# Designing a minibinder against a helix-turn-helix regulator

The target is a helix-turn-helix transcriptional regulator from Alphaproteobacteria. The site is largely helical, with neighbouring loops and strands, and it mixes basic residues, glutamines and small nonpolar patches.

Target sequence: MTTTPDTETTADLLRALGHATRLELVRALREGERSVGDIEAATGVSQPGLSQQLAVLRKADLVTTRREAKQVFYRLNTERFAALAKLCGELAAPGGEPPSPPGDLPGGSSAAVFARVG

Starting binder, 84 residues: SKRERRRKLRKGIKELKKNQLKNARKNIFSDPDYTEDVVVDGFRDQLQEEFGDEIDEDELEKIVEEFREEYRKLYKKMKKKLKQ

Predicted starting complex, target first:
Amino acid sequence: MTTTPDTETTADLLRALGHATRLELVRALREGERSVGDIEAATGVSQPGLSQQLAVLRKADLVTTRREAKQVFYRLNTERFAALAKLCGELAAPGGEPPSPPGDLPGGSSAAVFARVG
Amino acid sequence: SKRERRRKLRKGIKELKKNQLKNARKNIFSDPDYTEDVVVDGFRDQLQEEFGDEIDEDELEKIVEEFREEYRKLYKKMKKKLKQ
């Protein structure tokens, strides 16, 4: 059993995201895939830097591409971002969460708790 | 015309290469993520987006490999200047 965290891969992902322009590019992709031209229009990031910055994100596997005719479309790799979000969540809540009170979680709500709102 | 269209294509691709290399020069020693493959991939994407309906995939990849060699020459030249 080898469940060692891939620290080097995670550092690479964070380094790829640690750039203001690249953050703007990933934000522009939140609502769906876009062609390179549409990303330029949405962000104001111009060529030739736009394509090079997108290639950084692609190399880090933070975005994926597909080709349709002459256009190249970029989209977020949501599995990678979900993994980063999980890491950040774990770091934001470092151990020591109090145990849940015993016996309070299961079962449906009691009818006696039915509140009257007038 | 066909001849004029081909001349504009070649000029446009030359300008694209020049601009991509200029941007790469700004970043290749200060940003560890600006690797050769990244720079070449960025060029490929822009070439495809701007000229993909005028060149087929075999021609596109030939131009991309020419760009890679141009990048390698630039990289060696700049690395030599940084040597001392």

The binder's helix 1 meets the target's P48 and Q52, and the following loop reaches the target's R15, R22 and Q53. Binder helix 2 runs past the target's A55, V56, R58 and K59 toward V36, R67, K70, V72 and Y74.

Every structure and binding outcome here comes from a computational prediction, with nothing measured. Each design makes one mutation in the incumbent, the best binder so far.

## Along helix 2 and across to helix 1

Problem: Rate D37→F, in helix 2, as a change to binding.

Solution: Harmful, the prediction says. The binder's D37 forms a salt bridge with the target's K59, whereas phenylalanine only rests against that lysine. Binder D41 gains contact with target A55, but binder D53 loses its bridge to target K70. Nonpolar contact seems a poor exchange for charge pairing here.

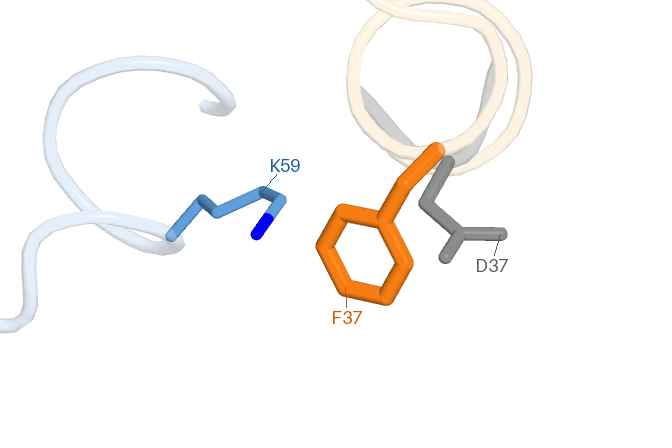
D37→F beside target K59, with the old side chain in gray, the new one in orange and target residues in blue. In every panel, a dashed line is a polar contact in that particular model; the description keeps to bonds found in a majority of the models.

Problem: How should E49→D, further along helix 2, rank against the incumbent?

Solution: Below it in predicted binding. The binder's E49 lies against target V36 and hydrogen-bonds to the backbone of target G37. Aspartate keeps the charge but is one carbon shorter, and it only grazes this region. The binder's D53 also loses its bridge to target K70. Reach probably matters at position 49.

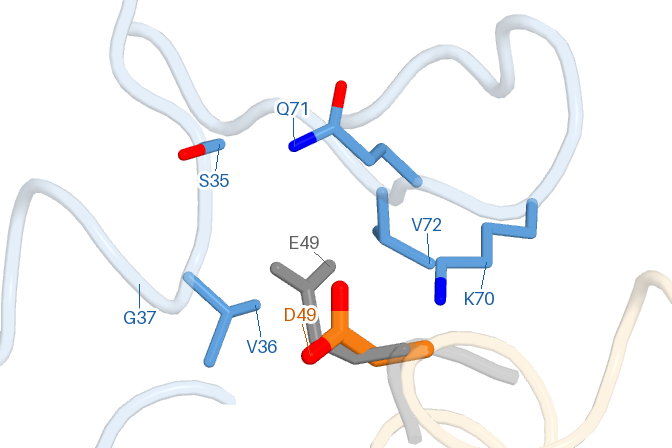
E49→D with target V36, G37, K70, Q71 and V72.

Problem: How does V38→R, in helix 2, look for binding?

Solution: Very poor, with a large predicted loss. The binder's V38 nestles against the target's A55, V56 and K59. With arginine, the complex cannot be modelled reliably, so there are no new contacts to read. A long, positive side chain plausibly suits neither the small nonpolar patch nor the lysine beside it.

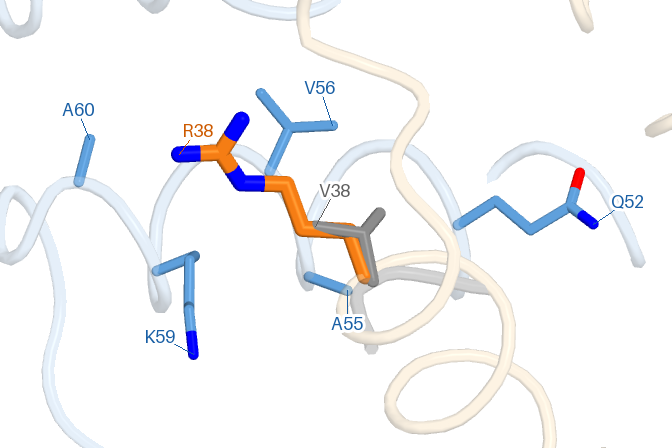
V38→R with target Q52, A55, V56 and K59.

Problem: Rate N19→I, in helix 1, for its effect on binding.

Solution: Likely harmful. The binder's asparagine touches the target's P48, and so does isoleucine. Further away, binder Q48 loses a hydrogen bond to the backbone of target A69. The local contacts do not explain the decline.

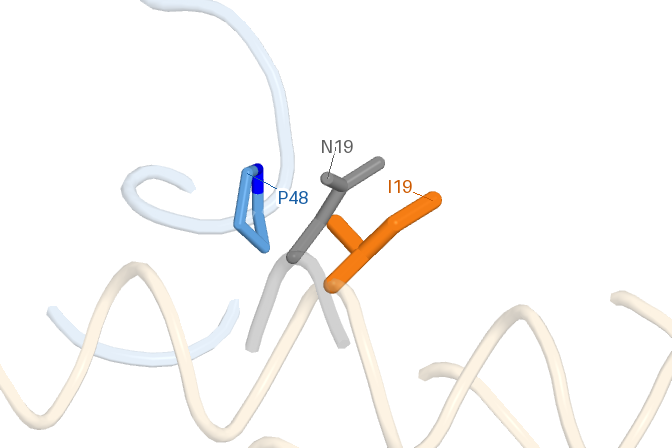
N19→I next to target P48.

## The K70 side, the binder's loop and the A55 patch

Problem: Where does D53→S, in helix 2, rank against the incumbent?

Solution: Lower, by prediction. The binder's D53 sits against the target's K70 and pairs with its charge, while the small, neutral serine hardly reaches it. Contacts from binder Y34 to target V56 and from binder Q48 to target A69 also disappear. The missing salt bridge is the simplest explanation.

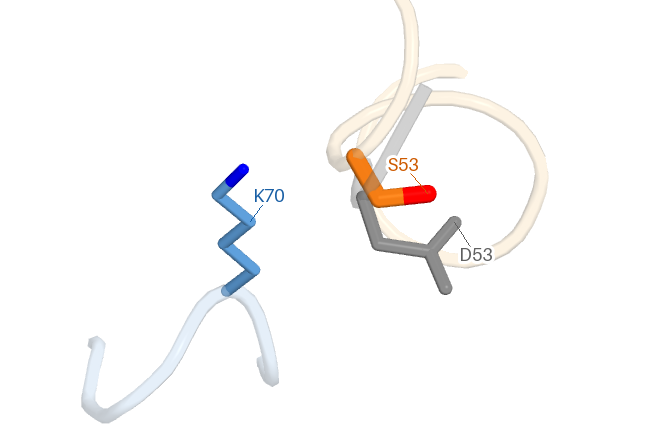
D53→S beside target K70.

Problem: How does E49→F look for binding?

Solution: Poor, as modelled binding deteriorates. Phenylalanine gives up the glutamate's contact with target V36 and its hydrogen bond to target G37, and merely brushes target K70 and Q71. Binder Q48 loses its bond to target A69 too. The rigid ring may be unable to settle where the flexible glutamate lies.

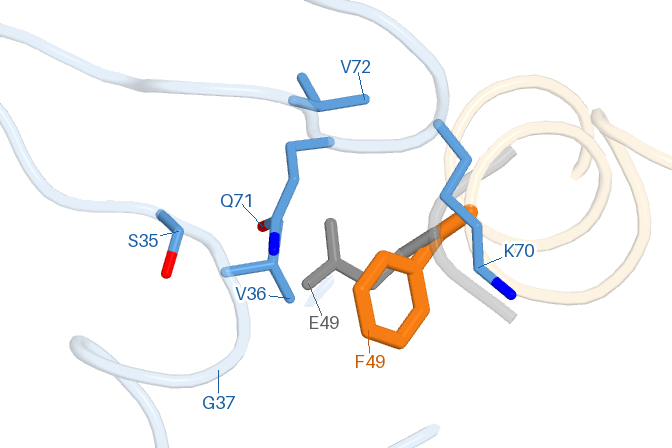
E49→F with target V36, G37, K70 and Q71.

Problem: Rate D31→E, in the binder's loop, as a change to binding.

Solution: Neutral, most likely. Both acids form a salt bridge with the target's R22. Glutamate adds a hydrogen bond to the target's H19, while the binder's N19 slips off target P48. Either length seems to supply the charge, and the incumbent keeps D31.

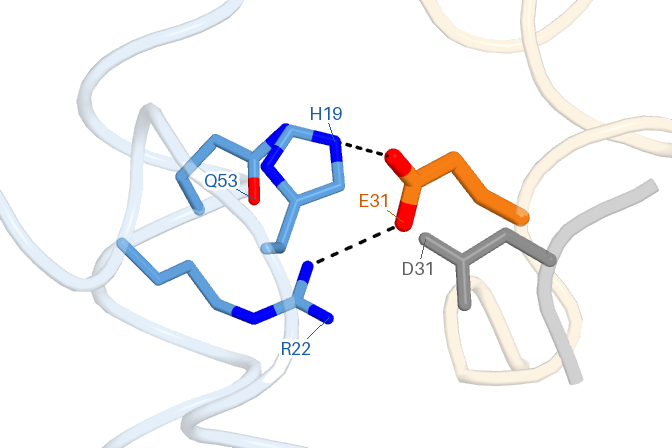
D31→E with target H19, R22 and Q53.

Problem: How should V38→L rank against the incumbent?

Solution: Far below it in predicted binding. Leucine is nonpolar like valine, yet no trustworthy arrangement of the complex emerges. Valine's fit against the target's A55, V56 and K59 therefore seems to depend on shape as well as hydrophobicity. Leucine is longer and branches further from the backbone, which may crowd the patch.

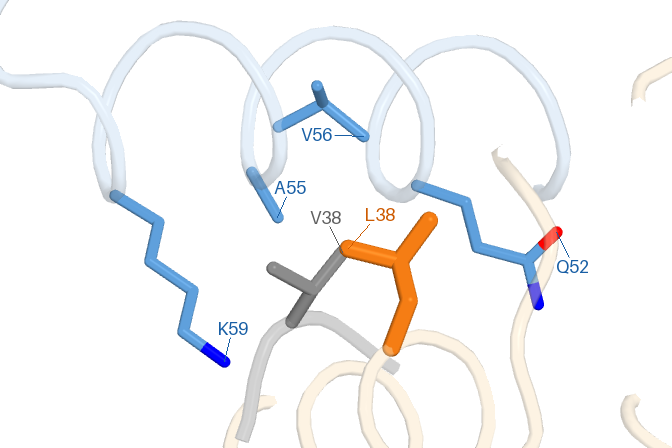
V38→L with target Q52, A55, V56 and K59.

## The later turns of helix 2

Problem: How does E49→M look for binding?

Solution: Promising, as predicted binding improves. Methionine keeps the contact with target V36, although the hydrogen bond to target G37 goes and binder N19 leaves target P48. Unlike aspartate or phenylalanine, it is both long and flexible, and it may suit the valine better than glutamate because it brings no charge. The incumbent now carries M49.

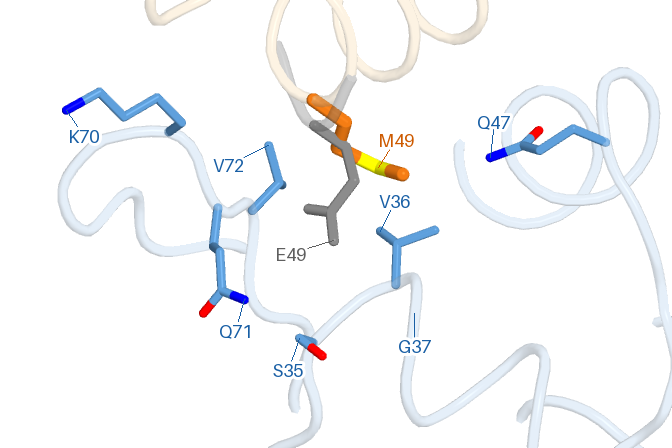
E49→M with target V36, G37, K70 and V72.

Problem: Rate D53→F for its effect on binding.

Solution: Harmful, according to the prediction. The ring lies against the target's A69 and K70 but cannot replace aspartate's salt bridge. Nearby contacts shuffle: target R67 swaps binder E57 for binder D45, which leaves target V72, and binder Q48 loses its bond to target A69. Together with serine, this suggests that the negative charge is what counts.

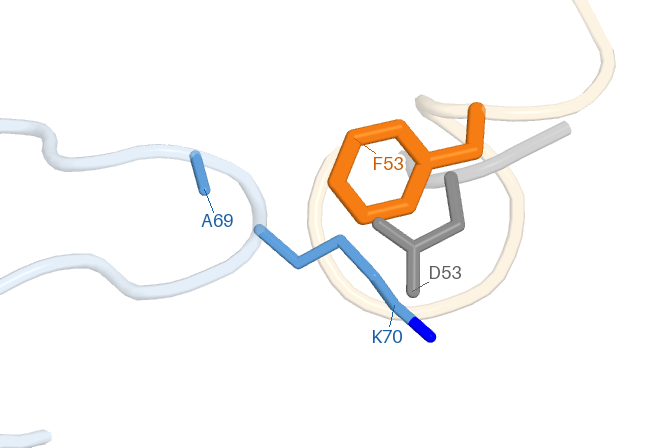
D53→F with target A69 and K70.

Problem: Where does D45→E, in helix 2, rank against the incumbent?

Solution: Above it in modelled binding. In the incumbent, D45 pairs with the target's R58, touches V72 and hydrogen-bonds to Y74. Glutamate keeps all of this, adds a hydrogen bond to target S51, and fits against both S51 and Y74.

Elsewhere, binder M49 gains target V72 and binder N19 regains target P48, while the links from binder Q48 to target A69 and binder E57 to target R67 lapse. The extra carbon apparently lets the acid fill its site more fully. E45 joins M49 in the incumbent.

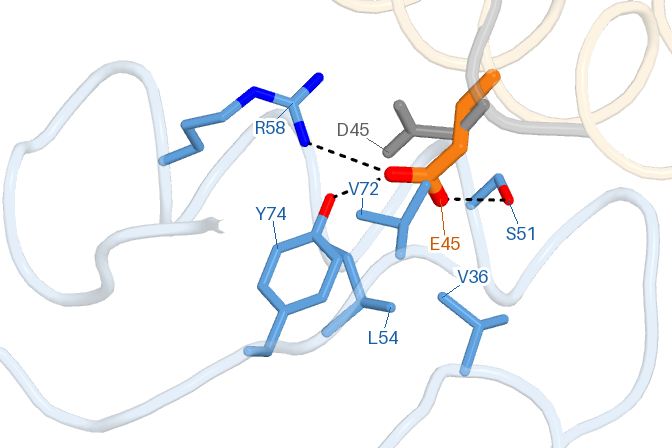
D45→E with target S51, R58, V72 and Y74.

Problem: How does Q46→K, the next position along, look for binding?

Solution: Very poor, with a steep predicted decline. Lysine keeps glutamine's contact with the target's Q47 and also reaches S51. However, the target's Q52 loses its packing with binder Q20 and its hydrogen bond with binder Y34. That disturbance, or a positive charge facing an already basic site, may be responsible.

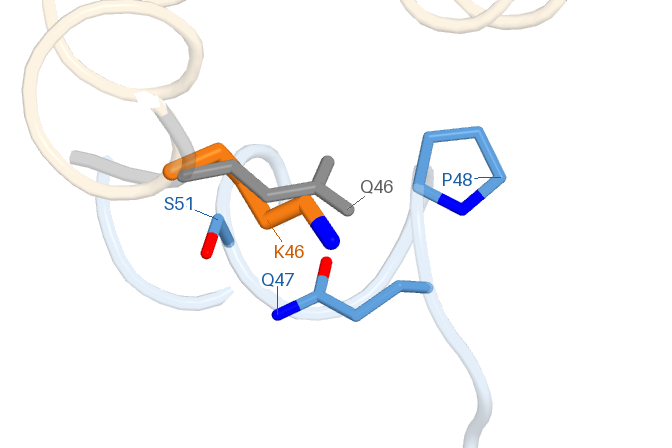
Q46→K with target Q47, P48 and S51.

## The target's arginines and central helix

Problem: Rate D33→N, in the binder's loop, as a change to binding.

Solution: Predicted to be neutral. D33 forms salt bridges with the target's R15 and R22. Asparagine gives these up, but hydrogen-bonds to the R15 backbone and stays against target V56. Binder P32 loses touch with target R15, and binder Y34 loses its bond to target Q52. The charge appears dispensable, though the incumbent retains D33.

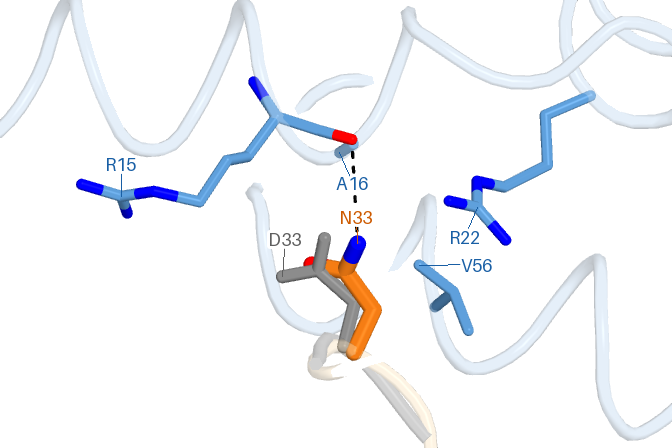
D33→N with target R15, R22 and V56.

Problem: How should Q48→E, in helix 2, rank against the incumbent?

Solution: About level in predicted binding. By now the binder's Q48 only skims the target's R67. Glutamate turns that into a salt bridge, and binder D37 gains contact with target K59. The new charge pair may earn little more than it costs to pull both partners from water. Q48 stays.

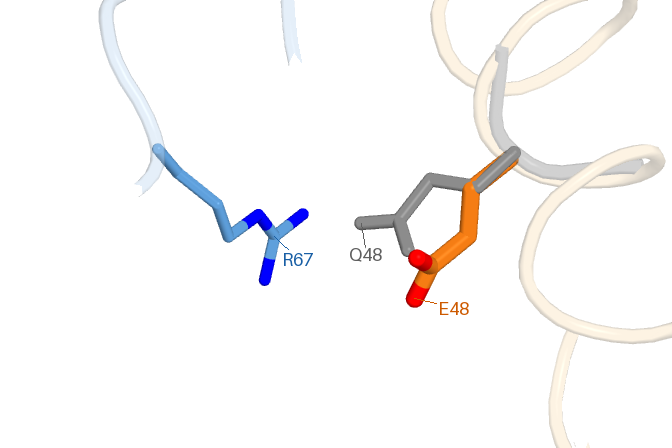
Q48→E beside target R67.

Problem: How does V39→P, in helix 2, look for binding?

Solution: Very poor, as modelled binding falls sharply. Either residue makes only glancing contact with target Q52, but the neighbours shift. Binder D33 and Y34 come off target V56, and Y34 also leaves target Q53. New contacts from binder V38 to target Q52 and binder D41 to target K59 do not compensate. Proline lacks the amide hydrogen used in helical bonding, so it probably distorts this stretch.

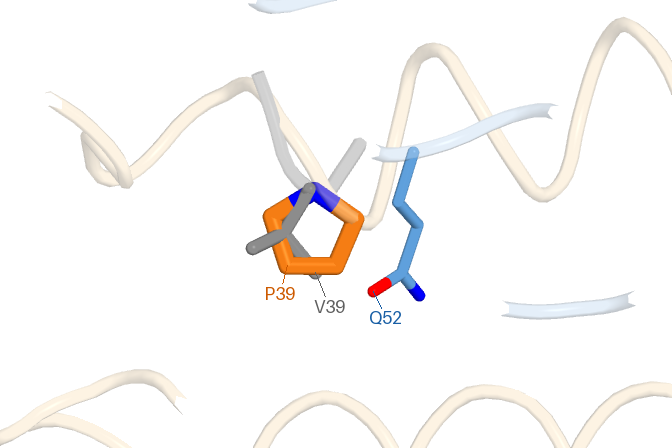
V39→P next to target Q52.

Problem: Rate V38→N for its effect on binding.

Solution: Severely harmful, by prediction. Asparagine is close to valine in size but polar, and once again the complex has no dependable model. With arginine and leucine, this suggests that the patch around the target's A55 and V56 needs a partner that is both compact and nonpolar.

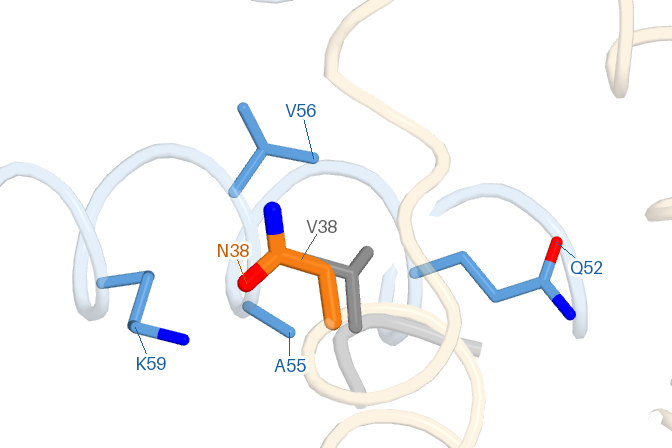
V38→N with target Q52, A55, V56 and K59.

## From helix 1 through the loop to helix 2

Problem: Where does Q20→H, in helix 1, rank against the incumbent?

Solution: Higher in predicted binding. Like glutamine, histidine rests on the target's P48 and hydrogen-bonds to Q52 through both backbone and side chain, although it packs less against Q52. No new contact explains the gain, but a flat, less flexible ring may sit well on proline. The incumbent takes H20 alongside E45 and M49.

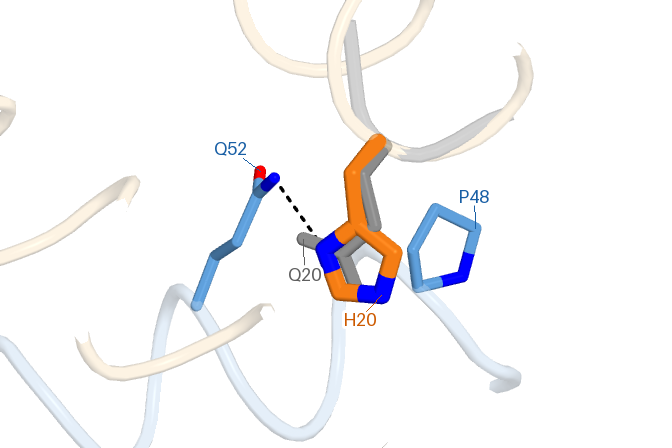
Q20→H with target P48 and Q52.

Problem: With H20 in place, how does D33→N look for binding?

Solution: Unremarkable, with predicted binding about unchanged. Asparagine again trades the salt bridges to target R15 and R22 for a hydrogen bond to the R15 backbone. It touches target R22 and V56, and binder Y34 gains a hydrogen bond to target Q53. Neutral polar contacts seem sufficient in this background too, and D33 remains.

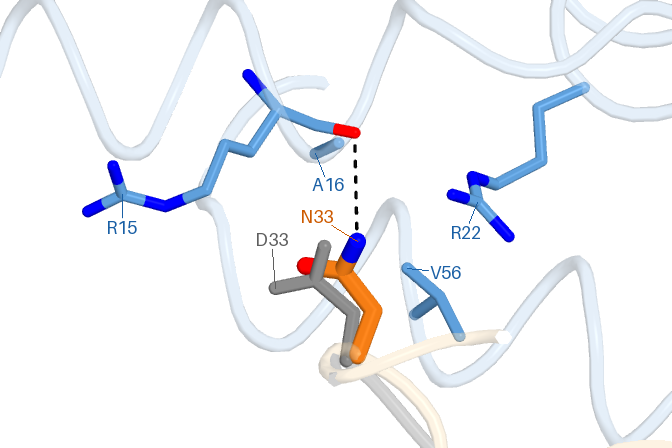
D33→N with target R15, A16, R22 and V56.

Problem: Rate D37→E as a change to binding.

Solution: Most likely neutral. In this incumbent, D37 has little contact with the target's K59, and the longer glutamate restores a salt bridge. Binder D41 already pairs with that lysine, which may leave little to gain. The mutation is not carried forward.

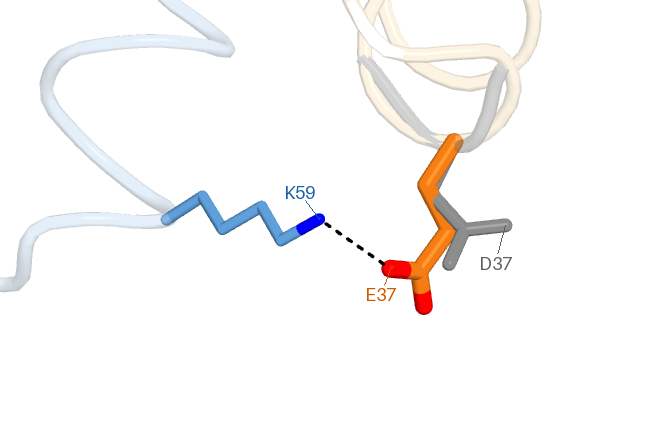
D37→E beside target K59.

## What this target wants from a binder

The best design combines Q20→H + D45→E + E49→M. It is predicted to bind far better than the starting binder, and its interface is modelled with confidence.

Final sequence: SKRERRRKLRKGIKELKKNHLKNARKNIFSDPDYTEDVVVDGFREQLQMEFGDEIDEDELEKIVEEFREEYRKLYKKMKKKLKQ

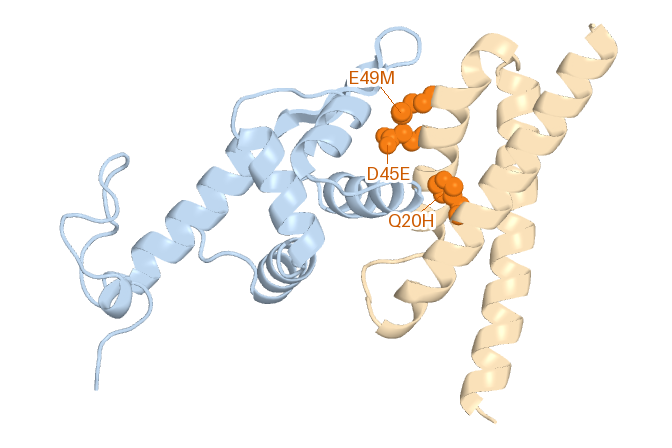
The final complex, with the target in pale blue, the binder in pale orange and the side chains that differ from the start as orange spheres.

The predictions favor a compact, nonpolar residue at binder position 38, against the target's A55 and V56. Only valine holds up among those tried. In helix 1, they favor histidine at 20 and the original asparagine over isoleucine at 19. Binder H20, N23 and Y34 all hydrogen-bond to the target's Q52, though N23 and Y34 are never varied.

Along helix 2, the predictions favor reach matched to the local chemistry. Glutamate at 45 spans the target's S51, R58, V72 and Y74, flexible methionine at 49 covers its V36 and V72, and aspartate at 53 pairs with its K70. Other positions are more forgiving: 31 and 37 accept either acid, 33 accepts asparagine, and 48 accepts glutamate. An added salt bridge does not guarantee better predicted binding.

The predictions argue most strongly against a longer or polar residue at 38, proline at 39 and lysine at 46. They also disfavor a short acid or phenylalanine at 49, phenylalanine at 37, and removing the negative charge at 53.